# Substitutions in a minibinder against an HxlR-family regulator

The starting design is a 79-residue helical minibinder that rests its second and third helices against an HxlR-family transcriptional regulator from Bacteroidota.

Target: MKKIVNEDTDCPIKRTLDIIGGKWKLRLISQIGKETRRYGELKKLIPEISEKMLIQELKSLVAFGIVKKKSFKEIPPRVEYTLSEKGFEVLPIIEIMKEFGKAN

Starting design: GEKEKQKMRKLLLKALSKYIKEAKEKIKKAKKDKEEIKELLNVFQKTKKYAEENDLSLESYMFIGDAAFDFYKEMKELQ

Computed backbone of the complex, before any changes:
Amino acid sequence: MKKIVNEDTDCPIKRTLDIIGGKWKLRLISQIGKETRRYGELKKLIPEISEKMLIQELKSLVAFGIVKKKSFKEIPPRVEYTLSEKGFEVLPIIEIMKEFGKAN
Amino acid sequence: GEKEKQKMRKLLLKALSKYIKEAKEKIKKAKKDKEEIKELLNVFQKTKKYAEENDLSLESYMFIGDAAFDFYKEMKELQ
């Protein structure tokens, strides 16, 4: 054995939670789905999220490459959100979570 | 409330003034992206005027600020 491994080398569940974990991210991904969404639409779809938290969660999802953000040079600027290819891969996971939530 | 909204409006206008100043300086030094930088300058200037001339919601000021910052980051990468 050439090297003793003293560090966490593979924790896929932790990596997943670092990207899409928390109270709001999966709900946001679900509400975007196959659609192109504006900020105001997402706020209407999840009315209990605060505006500050909504902005923070969208920013995080964009930083992780789950959500794509497109800004348009209109006056004032318009912003649209879509799922990336990576973001679409989360949708089946969400469906399984929904089934667990319905049963429990 | 109204105080939080006015604070956000002030922060947005201050940020846009900074972006305008930096865009103008960058145009003076631009080599190959001068026209693109000018387009962004126009966006910053007109957005500032829009925010000055309208009483918007707190959400709108925050949203506009977020989008403007994206264009500022784009500008910083231009030559």

Binder helix 2 lies along the target loop containing K73, I75, P76 and P77. Helix 3 meets the same loop and extends over the neighbouring strands to target Y39 and I55. All structures and binding outcomes here are computed, not measured. Each step makes substitutions in the running best, initially the starting design.

## Step 1: F63N

F63N is predicted to enhance affinity greatly over the starting design. In helix 3, the phenylalanine lies against target Y39, R78 and V79. Asparagine instead touches target R38 and hydrogen-bonds to the backbone of Y39 and G40, which probably suits a small amide better than a ring. Binder E59 also escapes a like-charge approach to target E51. F63N is carried forward.

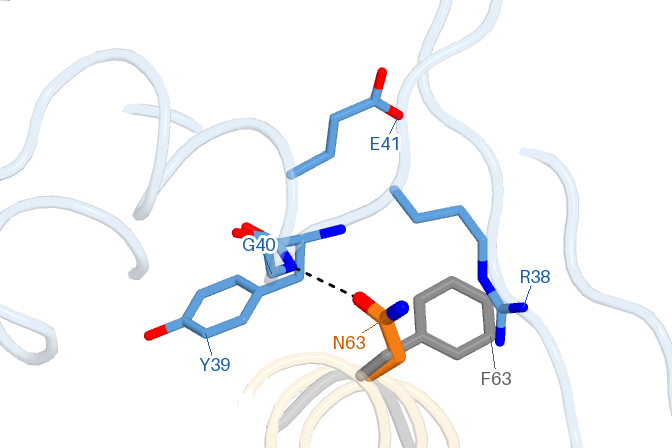
F63N beside target R38, Y39 and G40, with the old side chain gray, the new one orange and target residues blue. The close-ups each come from a single predicted structure, whose polar contacts are dashed; the text follows the consensus of the predictions, so the two can differ.

## Step 2: F71L

The F71L substitution sharply reduces predicted affinity. Leucine at this helix 3 site still meets target S71, K73 and P77 but misses F72, and binder V43 and T47 lose contacts with the loop prolines. A broad aromatic ring seems to fill this site better.

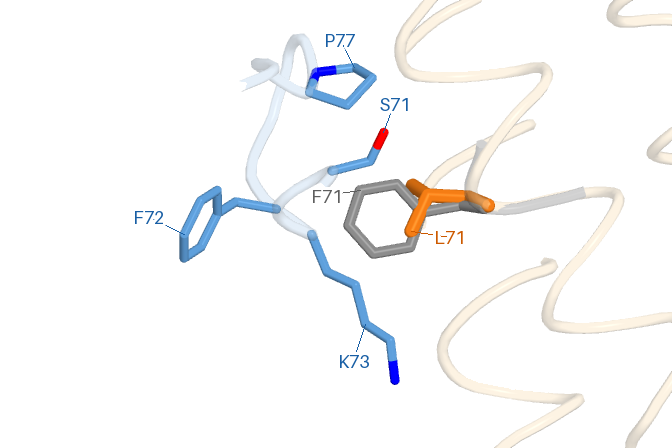
F71L with target S71, F72, K73 and P77.

## Step 3: D66N, D70V, K73Q, E74D

Tested together, D66N, D70V, K73Q and E74D should come out ahead of the running best. All lie in helix 3, and the binder shifts. Its N66 trades a hydrogen bond with target Y81 for one with K43. Binder V70 gives up polar bonds to target K69 and S71 and rests on Y39 and V79. Binder Q73 removes a positive charge near target K69 and meets I55, while binder D74 forms a salt bridge with that lysine.

Binder F69 also gains target Y39 and E51, though helix 2 loses some loop contacts. Better charge pairing and nonpolar packing may both contribute, but no substitution can be credited alone. All four are carried forward.

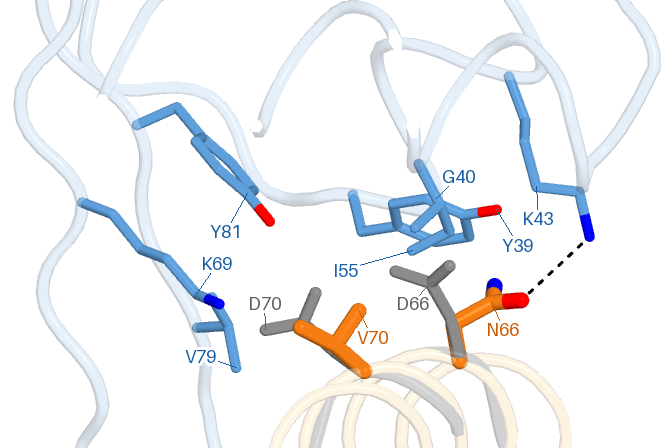
D70V and D66N among target Y39, G40, K43, K69, V79 and Y81.

## Step 4: A67L

A67L, compared with the running best, is predicted to reduce affinity. The helix 3 alanine fits against target P77 and R78, whereas leucine reaches Y39, P77 and V79. Its bulk may displace neighbouring binder N66, which loses target G40 and the hydrogen bond to K43.

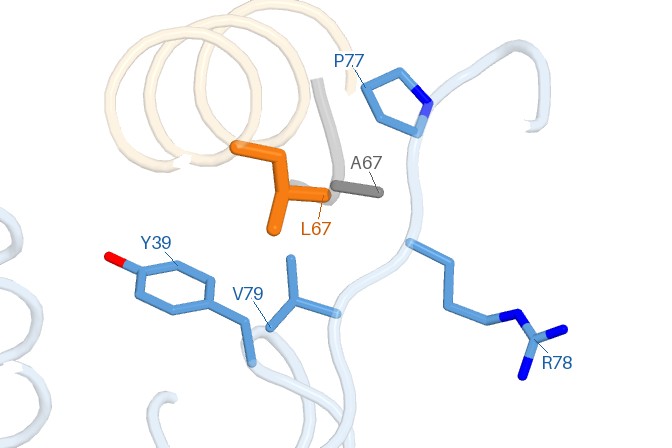
A67L with target Y39, P77, R78 and V79.

## Step 5: D74P

The D74P substitution is about neutral for predicted affinity. The salt bridge to target K69 disappears and the binder shifts, with its L40, V43 and T47 gaining contacts along the target loop. These may offset the lost bridge and proline's usual cost in a helix. The running best keeps D74.

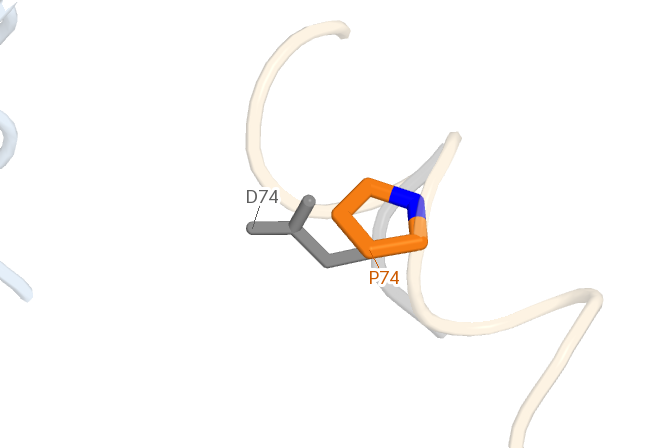
D74P, with no target residue near enough to be drawn.

## Step 6: E36D

E36D should come out roughly level with the running best. The shorter acid in helix 2 loses its salt bridge to target K73. That bridge appears dispensable, perhaps because binder E39 also engages the lysine. Binder E36 is retained.

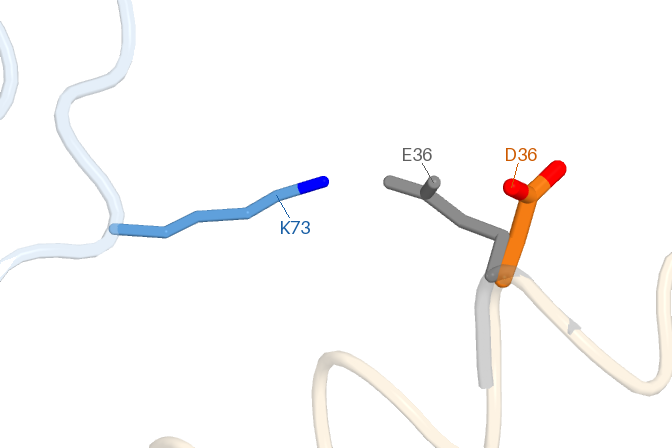
E36D near target K73.

## Step 7: G1D, T47A, N66D, D74E

Together, G1D, T47A, N66D and D74E are predicted to reduce affinity. Binder residue 1 makes no lasting contact either way, A47 still touches target P77, and binder E74 keeps the bridge to target K69. Binder D66 forms a salt bridge with target K43 but also approaches E51. That repulsion, or the smaller side chain at binder position 47, could explain the decline.

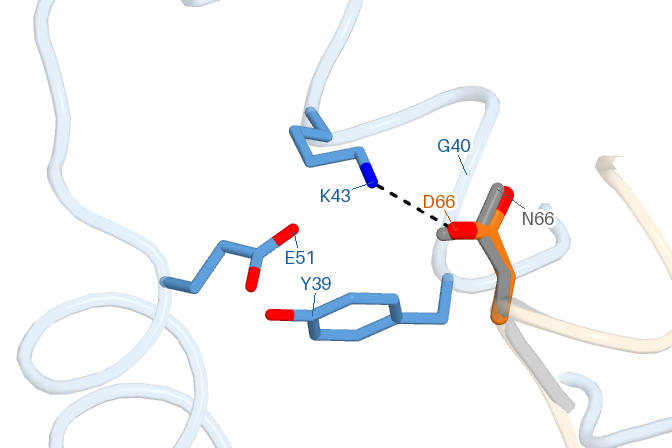
N66D with target Y39, G40, K43 and E51.

## Step 8: A68M

The A68M substitution lowers computed affinity. Alanine in helix 3 only grazes target P77. Methionine settles against it, but binder V43 loses its own contact with that proline, suggesting that the longer chain crowds an existing fit.

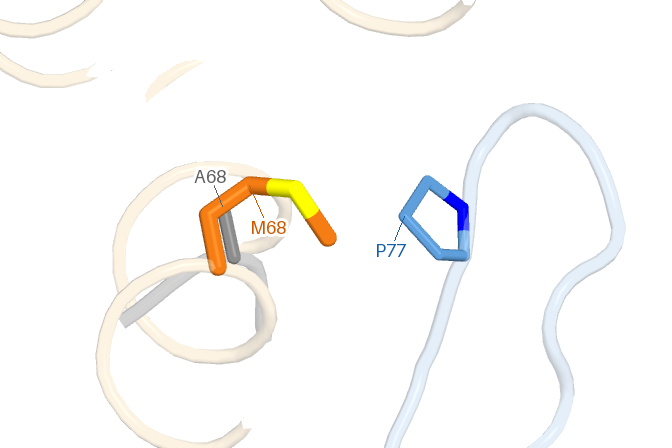
A68M beside target P77.

## Step 9: T47V, N66W, V70H, F71I

A variant with T47V, N66W, V70H and F71I should fall far behind the running best. It has no reliable modelled placement, so its contacts cannot explain the result. The replaced residues supplied the hydrogen bond to target K43 and packing across Y39, P77 and V79, any of which may suffer.

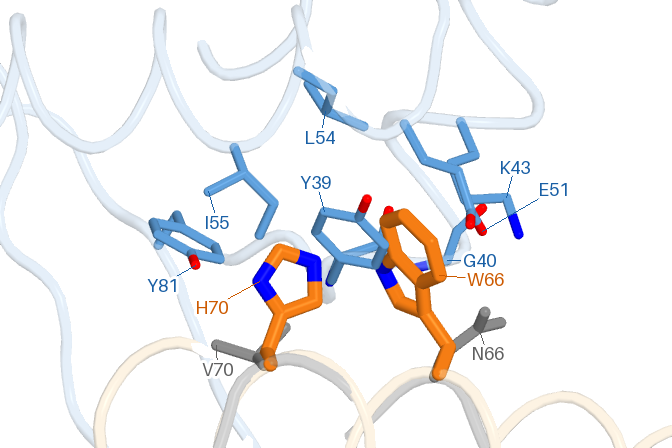
N66W and V70H overlaid on the earlier pose, near target Y39, G40, K43 and I55.

## Step 10: N66E, V70I, F71Y, Q73E

The combination of N66E, V70I, F71Y and Q73E is predicted to reduce affinity greatly. Binder I70 and E73 retain their packing partners, and new hydrogen bonds reach target G40, F72 and K59. However, binder E66 loses the bond to target K43, and binder Y71, E39 and V43 lose interactions with target K73. The added bonds apparently fail to compensate, though the cause is not isolated.

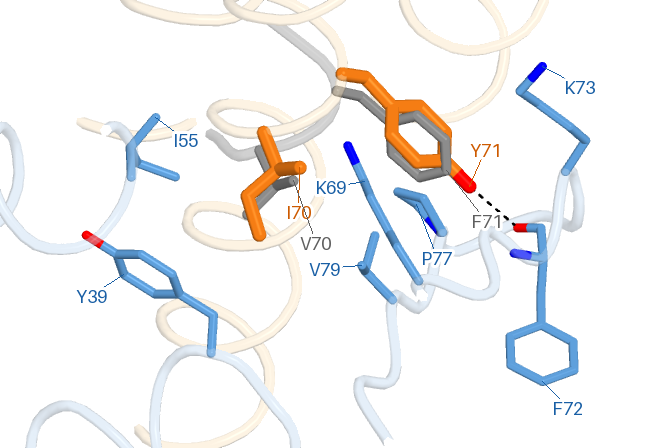
F71Y and V70I with target Y39, F72, K73, P77 and V79.

## Step 11: T47S, M62E, N66D, F71H

The T47S, M62E, N66D and F71H substitutions weaken predicted binding. Binder S47 only brushes the target loop, and binder E62 scarcely reaches target K44. Binder D66 again sits between target K43 and E51. Histidine keeps target V79 but loses S71, K73 and P77, so reduced packing plausibly contributes.

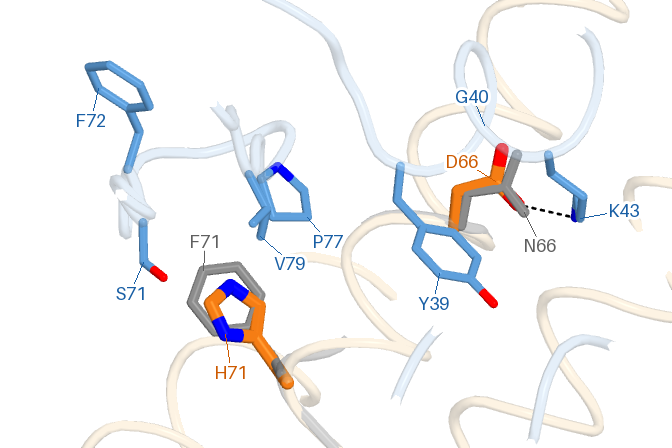
F71H and N66D with target Y39, K43, S71, P77 and V79.

## Step 12: Q73Y

If Q73Y is tested, it should finish about level with the running best. Both side chains lean from helix 3 onto target I55, which binder V70 now also touches. The larger ring seems to offer little advantage here, and the binder keeps Q73.

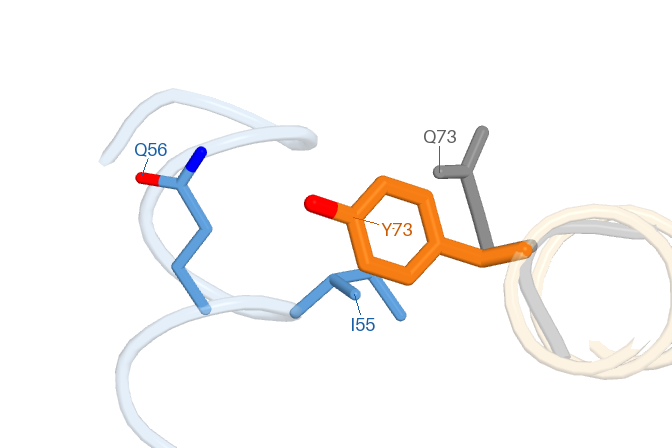
Q73Y beside target I55 and Q56.

## Step 13: T47M, I64W, V70K, E77Q

Compared with the running best, T47M, I64W, V70K and E77Q are predicted to reduce affinity sharply. The variant cannot be placed with confidence, leaving the cause uncertain. The set enlarges residues that faced target P76 and P77, puts a charge where valine met target Y39 and V79, and removes the acid paired with target K59.

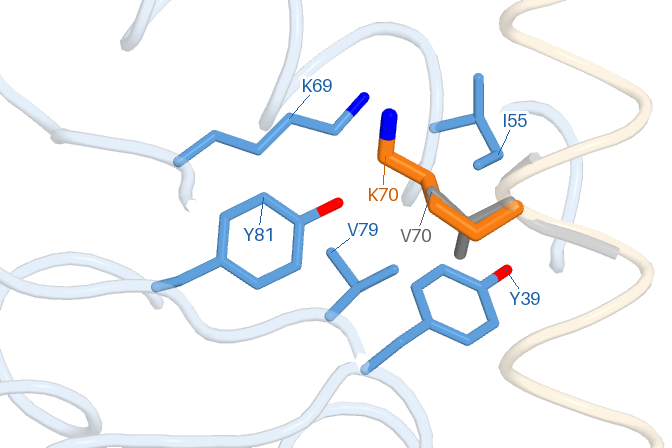
V70K overlaid on the earlier pose, near target Y39, I55, K69 and V79.

## Step 14: V43Q

The V43Q substitution reduces modelled affinity. Valine in helix 2 touches target K73 and P77. Glutamine keeps the former and hydrogen-bonds to the backbone of target E74, but leaves the proline. Compact nonpolar packing appears more valuable here than the added bond.

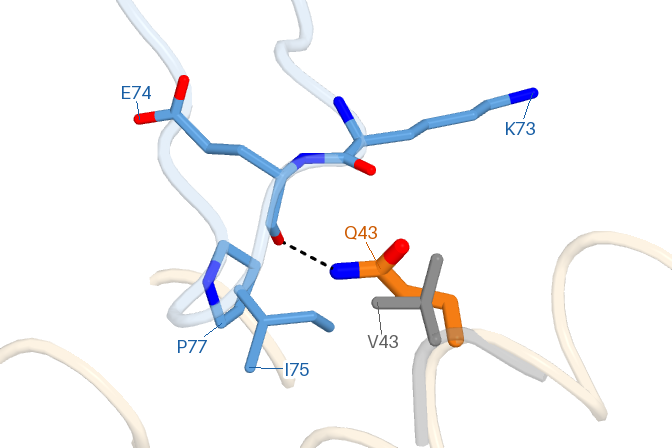
V43Q with target K73, E74, I75 and P77.

## Step 15: V43K, T47W, Y50F, F69T

With V43K, T47W, Y50F and F69T, the design should trail the running best by a wide margin. No dependable pose is available to explain why. The first three alter the helix 2 face that held target K73, I75, P76 and P77, while F69T removes the ring covering target Y39, E51 and I55.

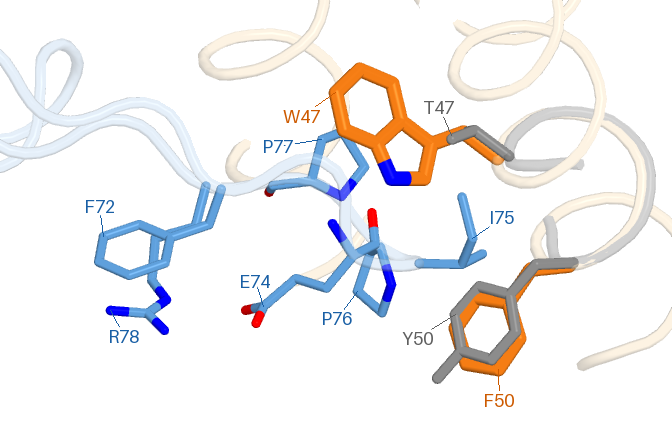
Y50F and T47W overlaid on the earlier pose, near target I75, P76 and P77.

## Step 16: E39W, A67L, V70M, F71E

E39W, A67L, V70M and F71E are together predicted to weaken binding greatly. Binder W39 replaces a salt bridge to target K73 with packing, and binder M70 moves from target V79 to I55. Binder E71 bonds to target K69 and S71 but abandons P77 and V79. With L67 present, binder N66 again loses target G40 and K43. Crowding and loss of the ring are plausible causes, consistent with steps 4 and 2.

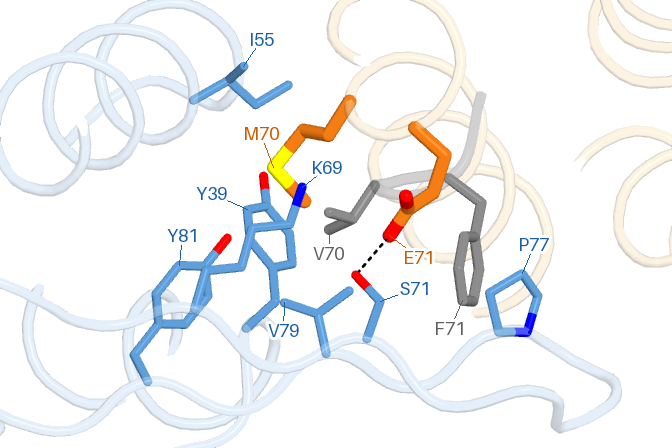
F71E and V70M with target Y39, I55, K69, S71 and V79.

## Step 17: I37L, K38E, V43Q, N66E

The I37L, K38E, V43Q and N66E substitutions markedly reduce expected affinity. Binder positions 37 and 38 make no stable target contact before or after. Binder Q43 behaves as in step 14, and binder E66 loses the hydrogen bond to target K43. The drop exceeds that of V43Q alone, suggesting a further cost among the other substitutions.

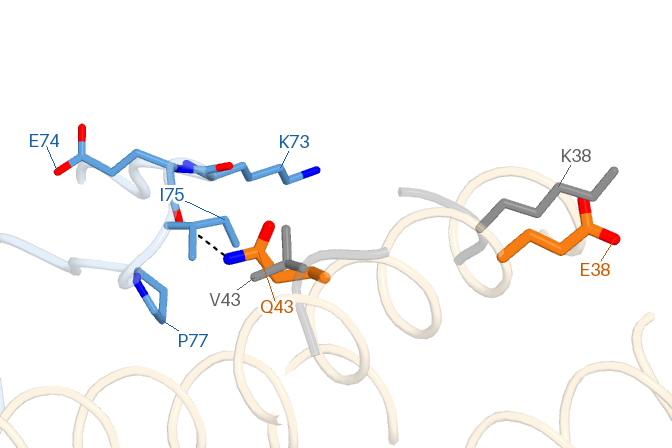
V43Q and K38E with target K73, E74, I75 and P77.

## What the target favors

The best design overall comes from step 3 and carries F63N, D66N, D70V, K73Q and E74D. Its interface is modelled with confidence, and its predicted binding is far better than that of the start.

Final design: GEKEKQKMRKLLLKALSKYIKEAKEKIKKAKKDKEEIKELLNVFQKTKKYAEENDLSLESYMNIGNAAFVFYQDMKELQ

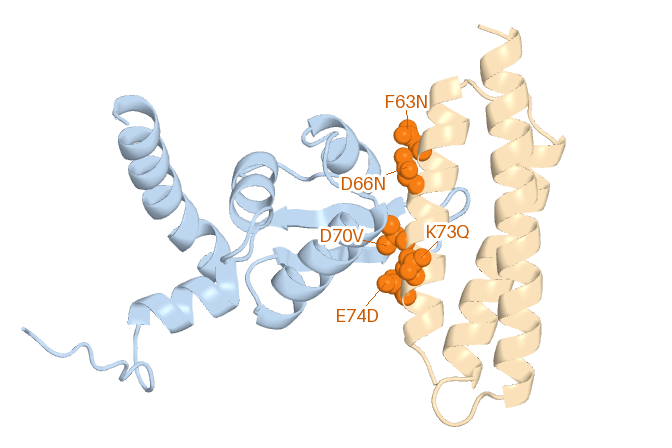
The final complex, with the target pale blue, the binder pale orange and side chains that differ from the start as orange spheres.

The predictions favor close packing around the target loop from K73 to P77, supplied by binder V43, T47, Y50, I64 and F71. Single substitutions support phenylalanine at binder position 71, valine at 43 and small residues at 67 and 68. They also favor asparagine over phenylalanine at 63, although its backbone hydrogen bonds do not persist in the final pose.

Grouped substitutions suggest, less directly, a neutral amide at binder position 66 near target K43 and E51, and nonpolar residues at binder positions 69 and 70 against target Y39. Binder acids pair with target K59, K69 and K73, though the bridges from binder positions 36 and 74 each appear expendable. The predictions argue against crowding target P77, placing an acid at binder position 66, or trading nonpolar packing for extra polar bonds.